Interviewer: The target is a DUF503 domain-containing protein from a Bacillota bacterium.

Target sequence: MYVLSCLVTVCVLGSESLKDKRKVVKSIIERLKAKFNLSVAEIGLQESRCDAEIGCAVVSNDPGFAHNVIEAAVRFIESDCRVEVLKIDRI

Starting nanobody, numbered sequentially along the chain: QVQLQESGGGLVQAGGSLRLSCVASGRTFSTFRMVWFRQAPGKERKFVAAINRKGIHYAESVKGRFTISRDNAKNTVHLQMNSLKPEDTAVYYCHSFSLRNLESYWGKGTQVTVSS

In silico complex, binder last:
Amino acid sequence: MYVLSCLVTVCVLGSESLKDKRKVVKSIIERLKAKFNLSVAEIGLQESRCDAEIGCAVVSNDPGFAHNVIEAAVRFIESDCRVEVLKIDRI
Amino acid sequence: QVQLQESGGGLVQAGGSLRLSCVASGRTFSTFRMVWFRQAPGKERKFVAAINRKGIHYAESVKGRFTISRDNAKNTVHLQMNSLKPEDTAVYYCHSFSLRNLESYWGKGTQVTVSS
């Protein structure tokens, strides 16, 4: 059994308030849940007006599949024009 | 290893201009994805301008005054800052994210100070 996870730190471009940031982050998380079979949540930087920390995790019997899901999720986040990926931490 | 180095900061009077540069060096690196951030003392780092695969983007506070441009031959991104205001005072950082290895790179920053 393989469990892969990552922490993706993003900046919400043009965010002026916690409300603006939270709308974008919630949208990204909901889209990730809809597109991928993985666990995802905002796990840090909740009080930052611009930055958010999104956690992703996947379980599989196939480590290659788990790696591909995590990589696809990161690329999906990066493809959103409303954010810039600042950092990725892997476990 | 990509290294980013900013230059062009300094002290300028309000209404003046500065041109910042960010030079990328190291392994083969496309500058198609480069973002300028700034951070004033005691405040969060904020987005200023970006060149990415979706085009060119500006923070509302700098539209019409700042222009981002790229010289791919020199692996350099510029930020032309016109009509500078005291609220533009900050350390300016360039940032790039590599899709090839999923890594983030930051410059050390360059100080911009705008006096009234």
């Amino acid at each position: 059994m393989y469990v892969l996870s990552c922490l993706v730190t993003v900046c919400v471009l043009g965010s002026e308030s916690l409300k603006d940031k939270r709308k974008v982050v919630k949208s990204i998380i909901e889209r990730l849940k809809a597109k991928f079979n993985l666990s995802v949540a905002e796990i840090g930087l909740q009080e930052s007006r611009c930055d958010a920390e999104i956690g992703c995790a996947v379980v599989s019997n196939d480590p290659g599949f788990a790696h591909n899901v995590i990589e696809a999720a990161v690329r999906f986040i990066e493809s959103d024009c409303r954010v810039e990926v600042l950092k990725i931490d892997r476990i | 290893q990509v290294q980013l180095q900013e230059s062009g900061g300094g002290l300028v009077q309000a209404g003046g201009s500065l041109r910042l540069s960010c030079v990328a060096s190291g392994r083969t690196f496309s500058t198609f994805r480069m973002v300028w951030f700034r951070q004033a003392p005691g405040k969060e780092r904020k987005f200023v301008a970006a060149i990415n695969r979706k085009g060119i983007h500006y923070a509302e506070s700098v539209k019409g005054r700042f222009t981002i441009s790229r010289d791919n031959a020199k692996n350099t991104v510029h930020l032309q800052m016109n009509s500078l205001k005291p609220e533009d005072t900050a350390v300016y950082y360039c940032h790039s994210f590599s899709l090839r290895n999923l890594e983030s790179y930051w410059g050390k920053g360059t100080q911009v100070t705008v006096s009234s």

Designer: All structures and binding outcomes here are predictions, with no affinity measurements behind them.

Interviewer: What happens with alanine in place of the binder's Phe97?

Designer: The predicted effect is negative. In CDR3, Phe97 rests against the target's Glu78, Val85 and Ile88, and the variant has no reliable pose. A methyl group probably cannot fill the space the ring occupies.

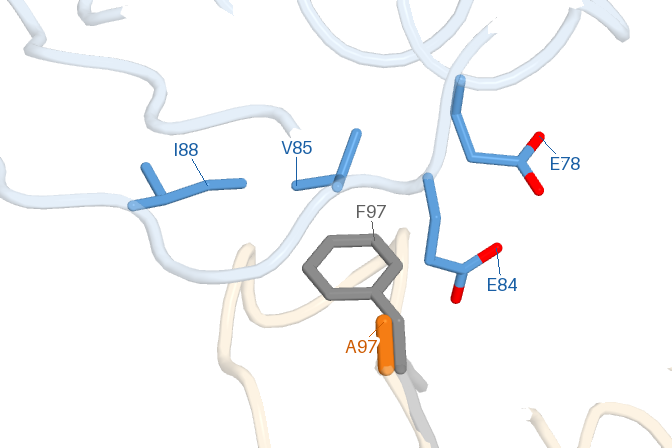
Alanine in place of Phe97, overlaid on the parent pose near Glu78, Val85 and Ile88, with the old side chain gray, the new orange and target residues blue. In every panel, a dashed line is a polar contact in that particular model; some don't hold up in repeat predictions, and the text doesn't count them.

Interviewer: And valine in place of His95, with lysine in place of Phe97?

Designer: A large predicted loss. His95, also in CDR3, normally lies against the target's Glu84 and Leu86, but the model cannot place this variant confidently. Valine has less reach, and lysine brings charge to a largely hydrophobic patch; either could be responsible.

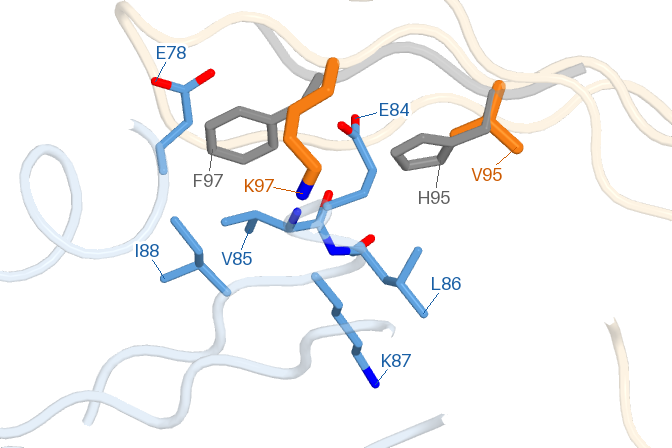
Valine at 95 and lysine at 97, overlaid on the parent pose near the target's Glu78, Glu84, Leu86 and Ile88.

Interviewer: What about tyrosine in place of Val35, isoleucine in place of Phe97 and glutamate in place of Leu102?

Designer: These are expected to reduce affinity sharply, and no dependable pose emerges. Besides removing the ring at 97, they enlarge a CDR1 residue that touches the target's Glu84 and put a charge where CDR3 meets the target's Val74. Their effects cannot be separated.

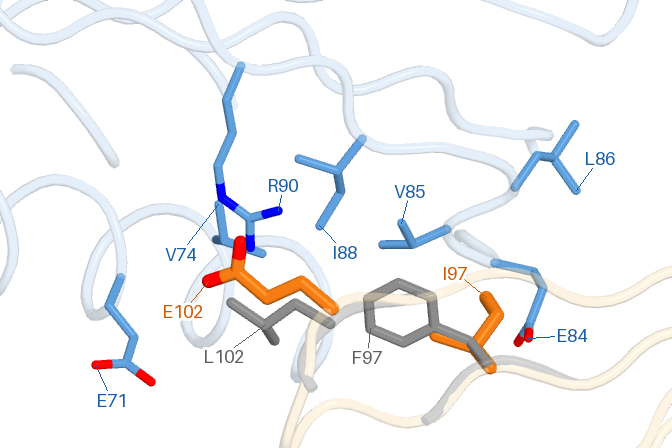
Isoleucine at 97 and glutamate at 102, overlaid on the parent pose near the target's Glu71, Val74 and Ile88.

Interviewer: Suppose we put alanine in place of Arg33, phenylalanine in place of Leu99 and valine in place of Ser104?

Designer: The predicted effect is strongly negative, with the pose uncertain. In the parent sequence, Arg33 in CDR1 forms a salt bridge with the target's Glu78. In CDR3, Leu99 touches Glu78 and hydrogen-bonds through its backbone to the target's Arg75, while Ser104 bonds to the target's Leu86 backbone. Lost polar contacts and added bulk are both plausible causes.

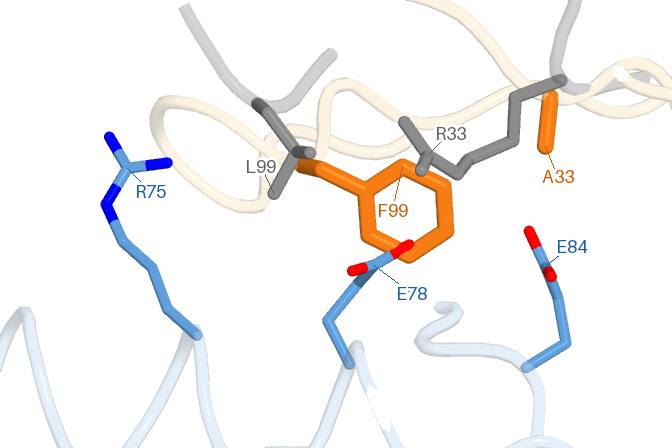
Alanine at 33 and phenylalanine at 99, overlaid on the parent pose near the target's Arg75, Glu78 and Glu84.

Interviewer: How about isoleucine in place of Phe97, phenylalanine in place of Leu99 and glutamine in place of Leu102?

Designer: Again a large predicted loss, without a trustworthy pose. These mutations reshape the CDR3 face that covers the target's Val74, Glu78, Val85 and Ile88, so none can be blamed alone. The starting design remains the parent sequence.

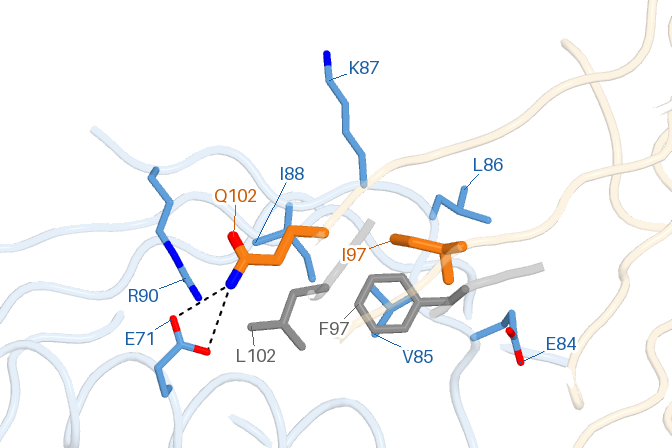
Isoleucine at 97 and glutamine at 102, near the target's Glu71, Val85 and Ile88.

Interviewer: What comes of lysine in place of Arg33 and valine in place of Leu99?

Designer: The pair is expected to enhance affinity. Lys33 keeps the salt bridge to the target's Glu78, adds one to Glu84 and hydrogen-bonds to the Glu78 backbone. Val99 preserves leucine's contacts, and the binder's His95 gains a hydrogen bond to Glu84. Lysine may fit better between the acidic residues, though its share is not isolated. Both mutations carry forward.

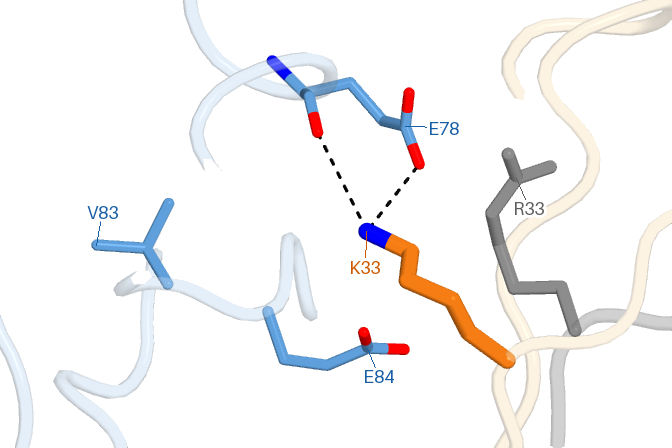
Lysine in place of Arg33, near the target's Glu78, Val83 and Glu84.

Interviewer: Then leucine in place of Lys33?

Designer: That is expected to reduce affinity greatly, and the model finds no convincing pose. Leucine's side chain can form neither the salt bridges nor the hydrogen bond, which suggests that the target's Glu78 and Glu84 need a positive partner here.

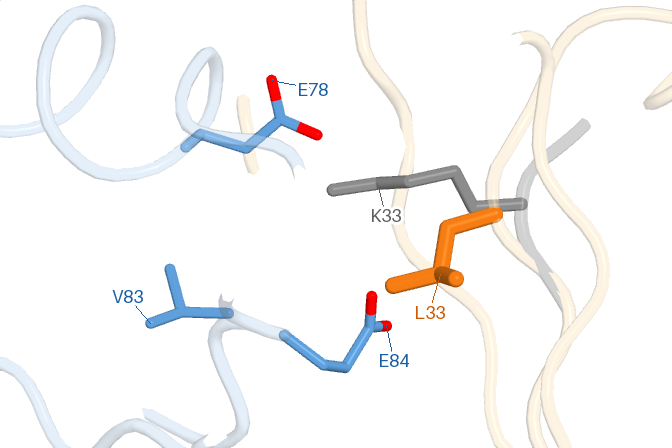
Leucine in place of Lys33, overlaid on the parent pose near the target's Glu78 and Glu84.

Interviewer: And lysine in place of Arg100?

Designer: The predicted effect is neutral. Either side chain at this CDR3 position only grazes the target's Arg75, and the charge is conserved. The binder's Leu102 loses contact with the target's Val74 at no evident cost. The mutation is not kept.

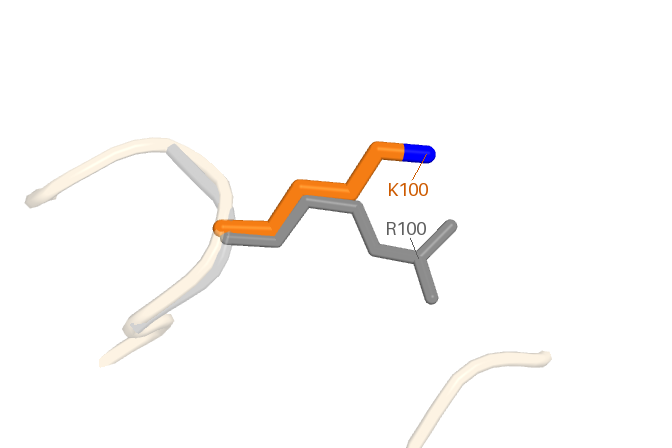
Lysine in place of Arg100, with no target residue close enough to draw.

Interviewer: What does glutamine in place of Arg53 do?

Designer: Predicted affinity hardly moves. This CDR2 arginine pairs with the target's Glu78 in the starting design, but in the current parent sequence it merely brushes Ser79. Glutamine makes no lasting contact, so little seems to be given up. Arg53 stays.

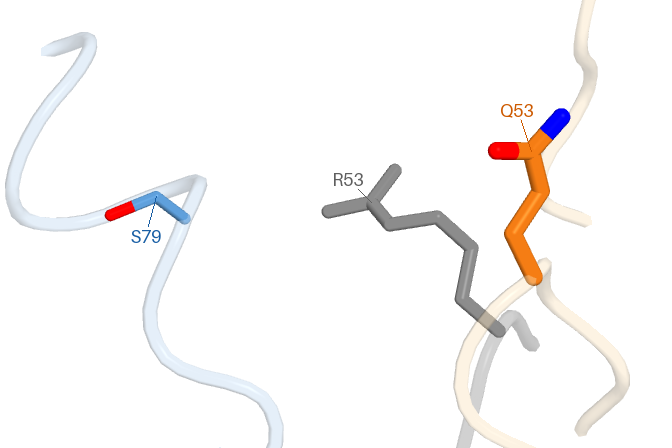
Glutamine in place of Arg53, near the target's Ser79.

Interviewer: What about proline in place of Asn52 with glycine in place of Ser104?

Designer: There is no predicted gain or loss, and neither is retained. Proline gives up faint CDR2 contacts with the target's Leu13 and Cys81, and the binder's Lys54 also leaves Cys81. Glycine loses serine's hydrogen bond to the target's Leu86 backbone, but His95 now bonds there, perhaps compensating.

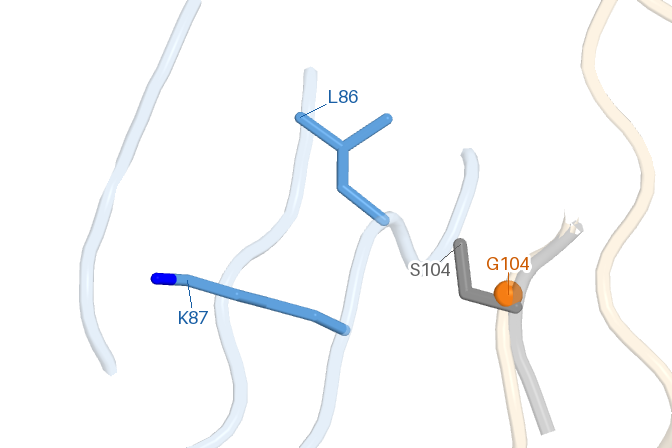
Glycine in place of Ser104, near the target's Leu86 and Lys87.

Interviewer: And phenylalanine in place of Leu102?

Designer: A predicted gain. Leucine here lies against the target's Glu71, Val74 and Arg75, and phenylalanine against Glu71 and Val74. With no new partner, the contacts alone do not explain the result, though a broad ring may cover that helix surface better. Phe102 joins the parent sequence.

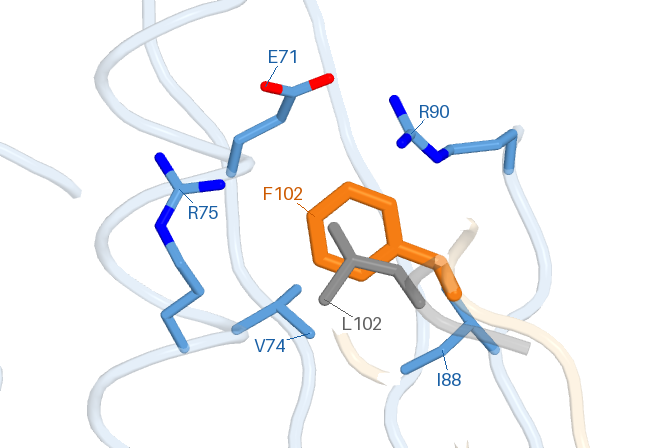
Phenylalanine in place of Leu102, near the target's Glu71, Val74 and Arg75.

Interviewer: How does the binder respond to valine in place of Met34, serine in place of His57 and leucine in place of Val99?

Designer: Expected affinity is essentially unchanged, so the parent sequence stands. Position 34 in CDR1 has no stable target contact either way, and serine at 57 in CDR2 gives up only glancing ones with the target's Leu13 and Cys81. Leu99 still touches the target's Glu78 and adds Arg75, while framework Phe47 leaves the target's Gly14. Either aliphatic residue seems acceptable at 99.

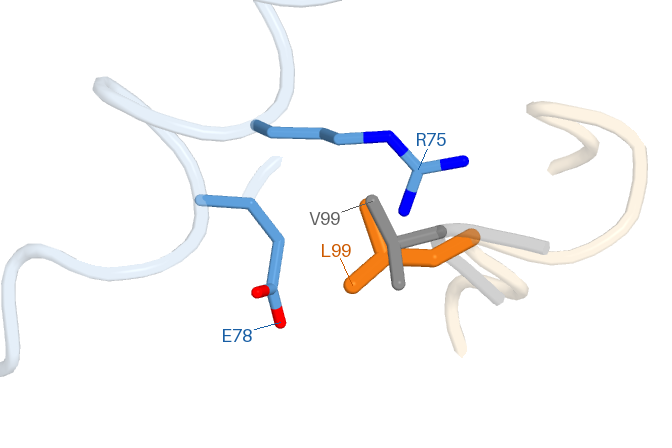
Leucine in place of Val99, near the target's Arg75 and Glu78.

Interviewer: And histidine in place of Lys33, with serine in place of Tyr58?

Designer: The predicted effect is negative. Histidine, shorter and mostly uncharged, scarcely reaches the target's Glu78, losing both the salt bridge and the backbone hydrogen bond. Tyr58 in CDR2 only skims the target's Gly14, and serine loses that. Position 33 is the likelier cause, although both change together.

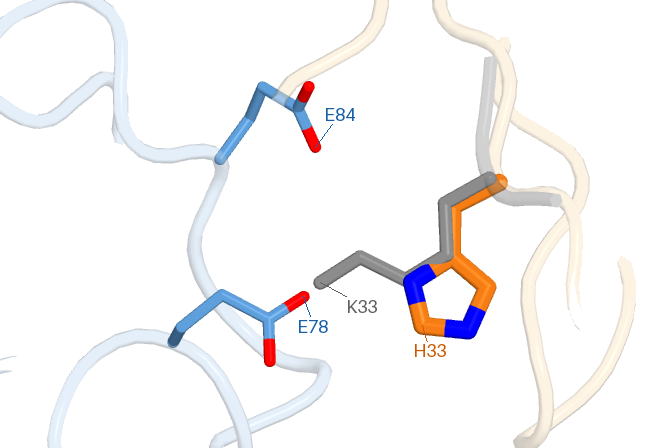
Histidine in place of Lys33, near the target's Glu78 and Glu84.

Interviewer: What happens with glutamate in place of Val99?

Designer: It is expected to reduce affinity. Where valine rests against the target's Glu78, glutamate puts a like charge close by. Repulsion probably outweighs the contacts gained elsewhere: a salt bridge from the binder's Arg53 to Glu78, and packing of Phe102 against the target's Ile88.

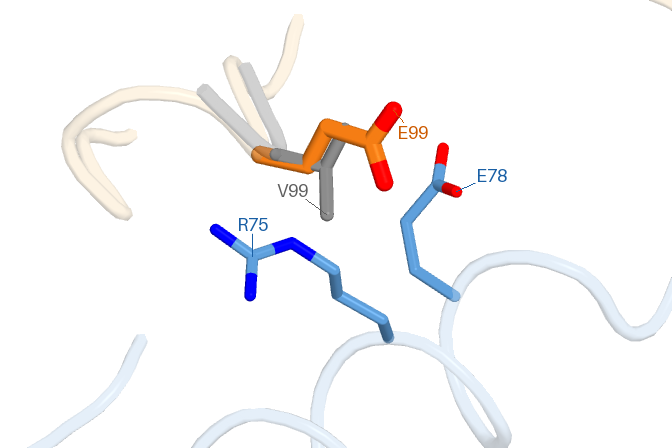
Glutamate in place of Val99, near the target's Arg75 and Glu78.

Interviewer: And lysine in place of His95?

Designer: A large predicted loss. Lysine forms a salt bridge with the target's Glu84, but histidine's hydrogen bond and its packing against Glu84 and Leu86 disappear. The pose shifts, so the binder's Val35 leaves Glu84 and framework Phe37 leaves the target's Cys11 and Leu86. New contacts from the binder's Lys33, Lys54 and His57 apparently cannot make up for that packing.

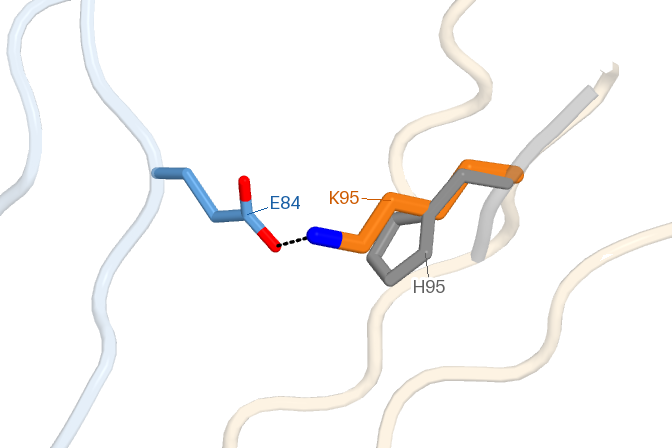
Lysine in place of His95 near the target's Glu84, with the earlier binder overlaid on the new pose.

Interviewer: What about tyrosine in place of Phe29, arginine in place of Asn52 and lysine in place of His57?

Designer: The predicted effect is positive, and all three are kept. In the parent sequence, Asn52 touches the target's Cys81 and bonds to its backbone. Arginine bonds to the backbones of both Cys81 and Val83 and forms a salt bridge with Glu84. Lys57 settles against the target's Leu13, which histidine only grazes, while position 29 in CDR1 still makes no steady contact.

Elsewhere, the binder's Glu44 gains a hydrogen bond to the target's Ser48, and Lys54 one to the Ser79 backbone, while Lys33 loses its bond to the Glu78 backbone. Arginine's reach and charge plausibly help, but no variant isolates it.

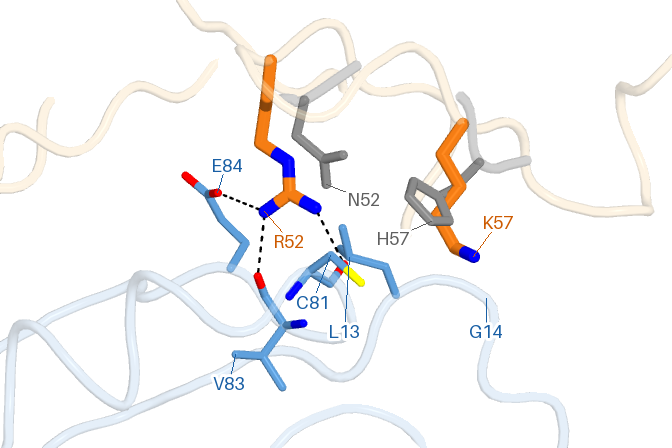
Arginine at 52 and lysine at 57, near the target's Leu13, Cys81, Val83 and Glu84.

Interviewer: And leucine in place of Phe97?

Designer: Expected affinity falls steeply. Leucine still touches the target's Val85 and Ile88 but loses Glu78, and a regained salt bridge from Lys33 to Glu84 does not offset this. Hydrophobicity alone seems insufficient; the ring probably spans the gap between the target's helix and strand. Phe97 stays.

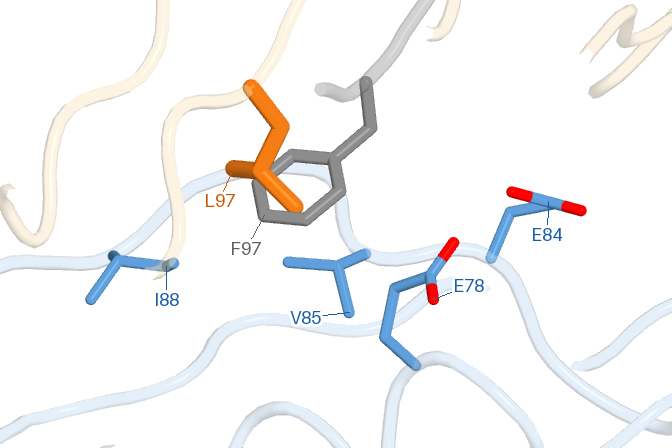
Leucine in place of Phe97, near the target's Glu78, Val85 and Ile88.

Interviewer: Which design is best overall?

Designer: The variant carrying Tyr29, Lys33, Arg52, Lys57, Val99 and Phe102. It has a confidently modelled interface and a large predicted gain over the start.

Final sequence: QVQLQESGGGLVQAGGSLRLSCVASGRTYSTFKMVWFRQAPGKERKFVAAIRRKGIKYAESVKGRFTISRDNAKNTVHLQMNSLKPEDTAVYYCHSFSVRNFESYWGKGTQVTVSS

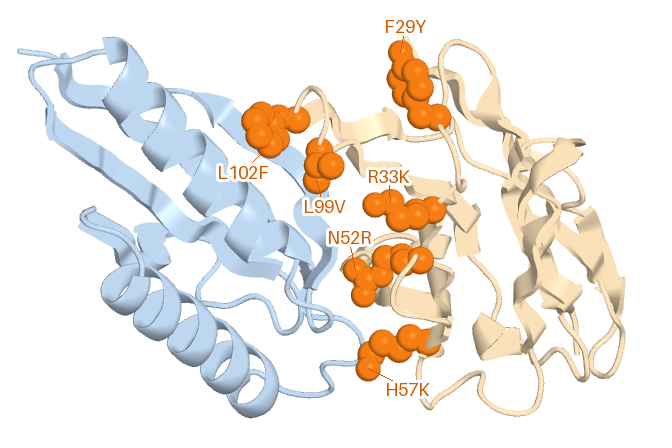
The whole final complex, with the target pale blue, the binder pale orange and side chains that differ from the start as orange spheres.

Interviewer: What does this target want from a binder?

Designer: The predictions favor close packing combined with well-placed positive charge. Binder position 97 wants phenylalanine across the target's Glu78, Val85 and Ile88. His95, Val35, Phe37 and Trp106 cover the strand around the target's Glu84 and Leu86. Phenylalanine is preferred to leucine at 102, against the target's Val74, and valine or leucine suits 99.

Position 33 calls for lysine or arginine facing the target's Glu78, and the best design adds Arg52 toward Glu84 and Lys57 against Leu13. Positions 53 and 100 tolerate the substitutions tried. The predictions argue against smaller side chains at 97, losing the charge at 33, an acid at 99, and trading packing for a salt bridge at 95.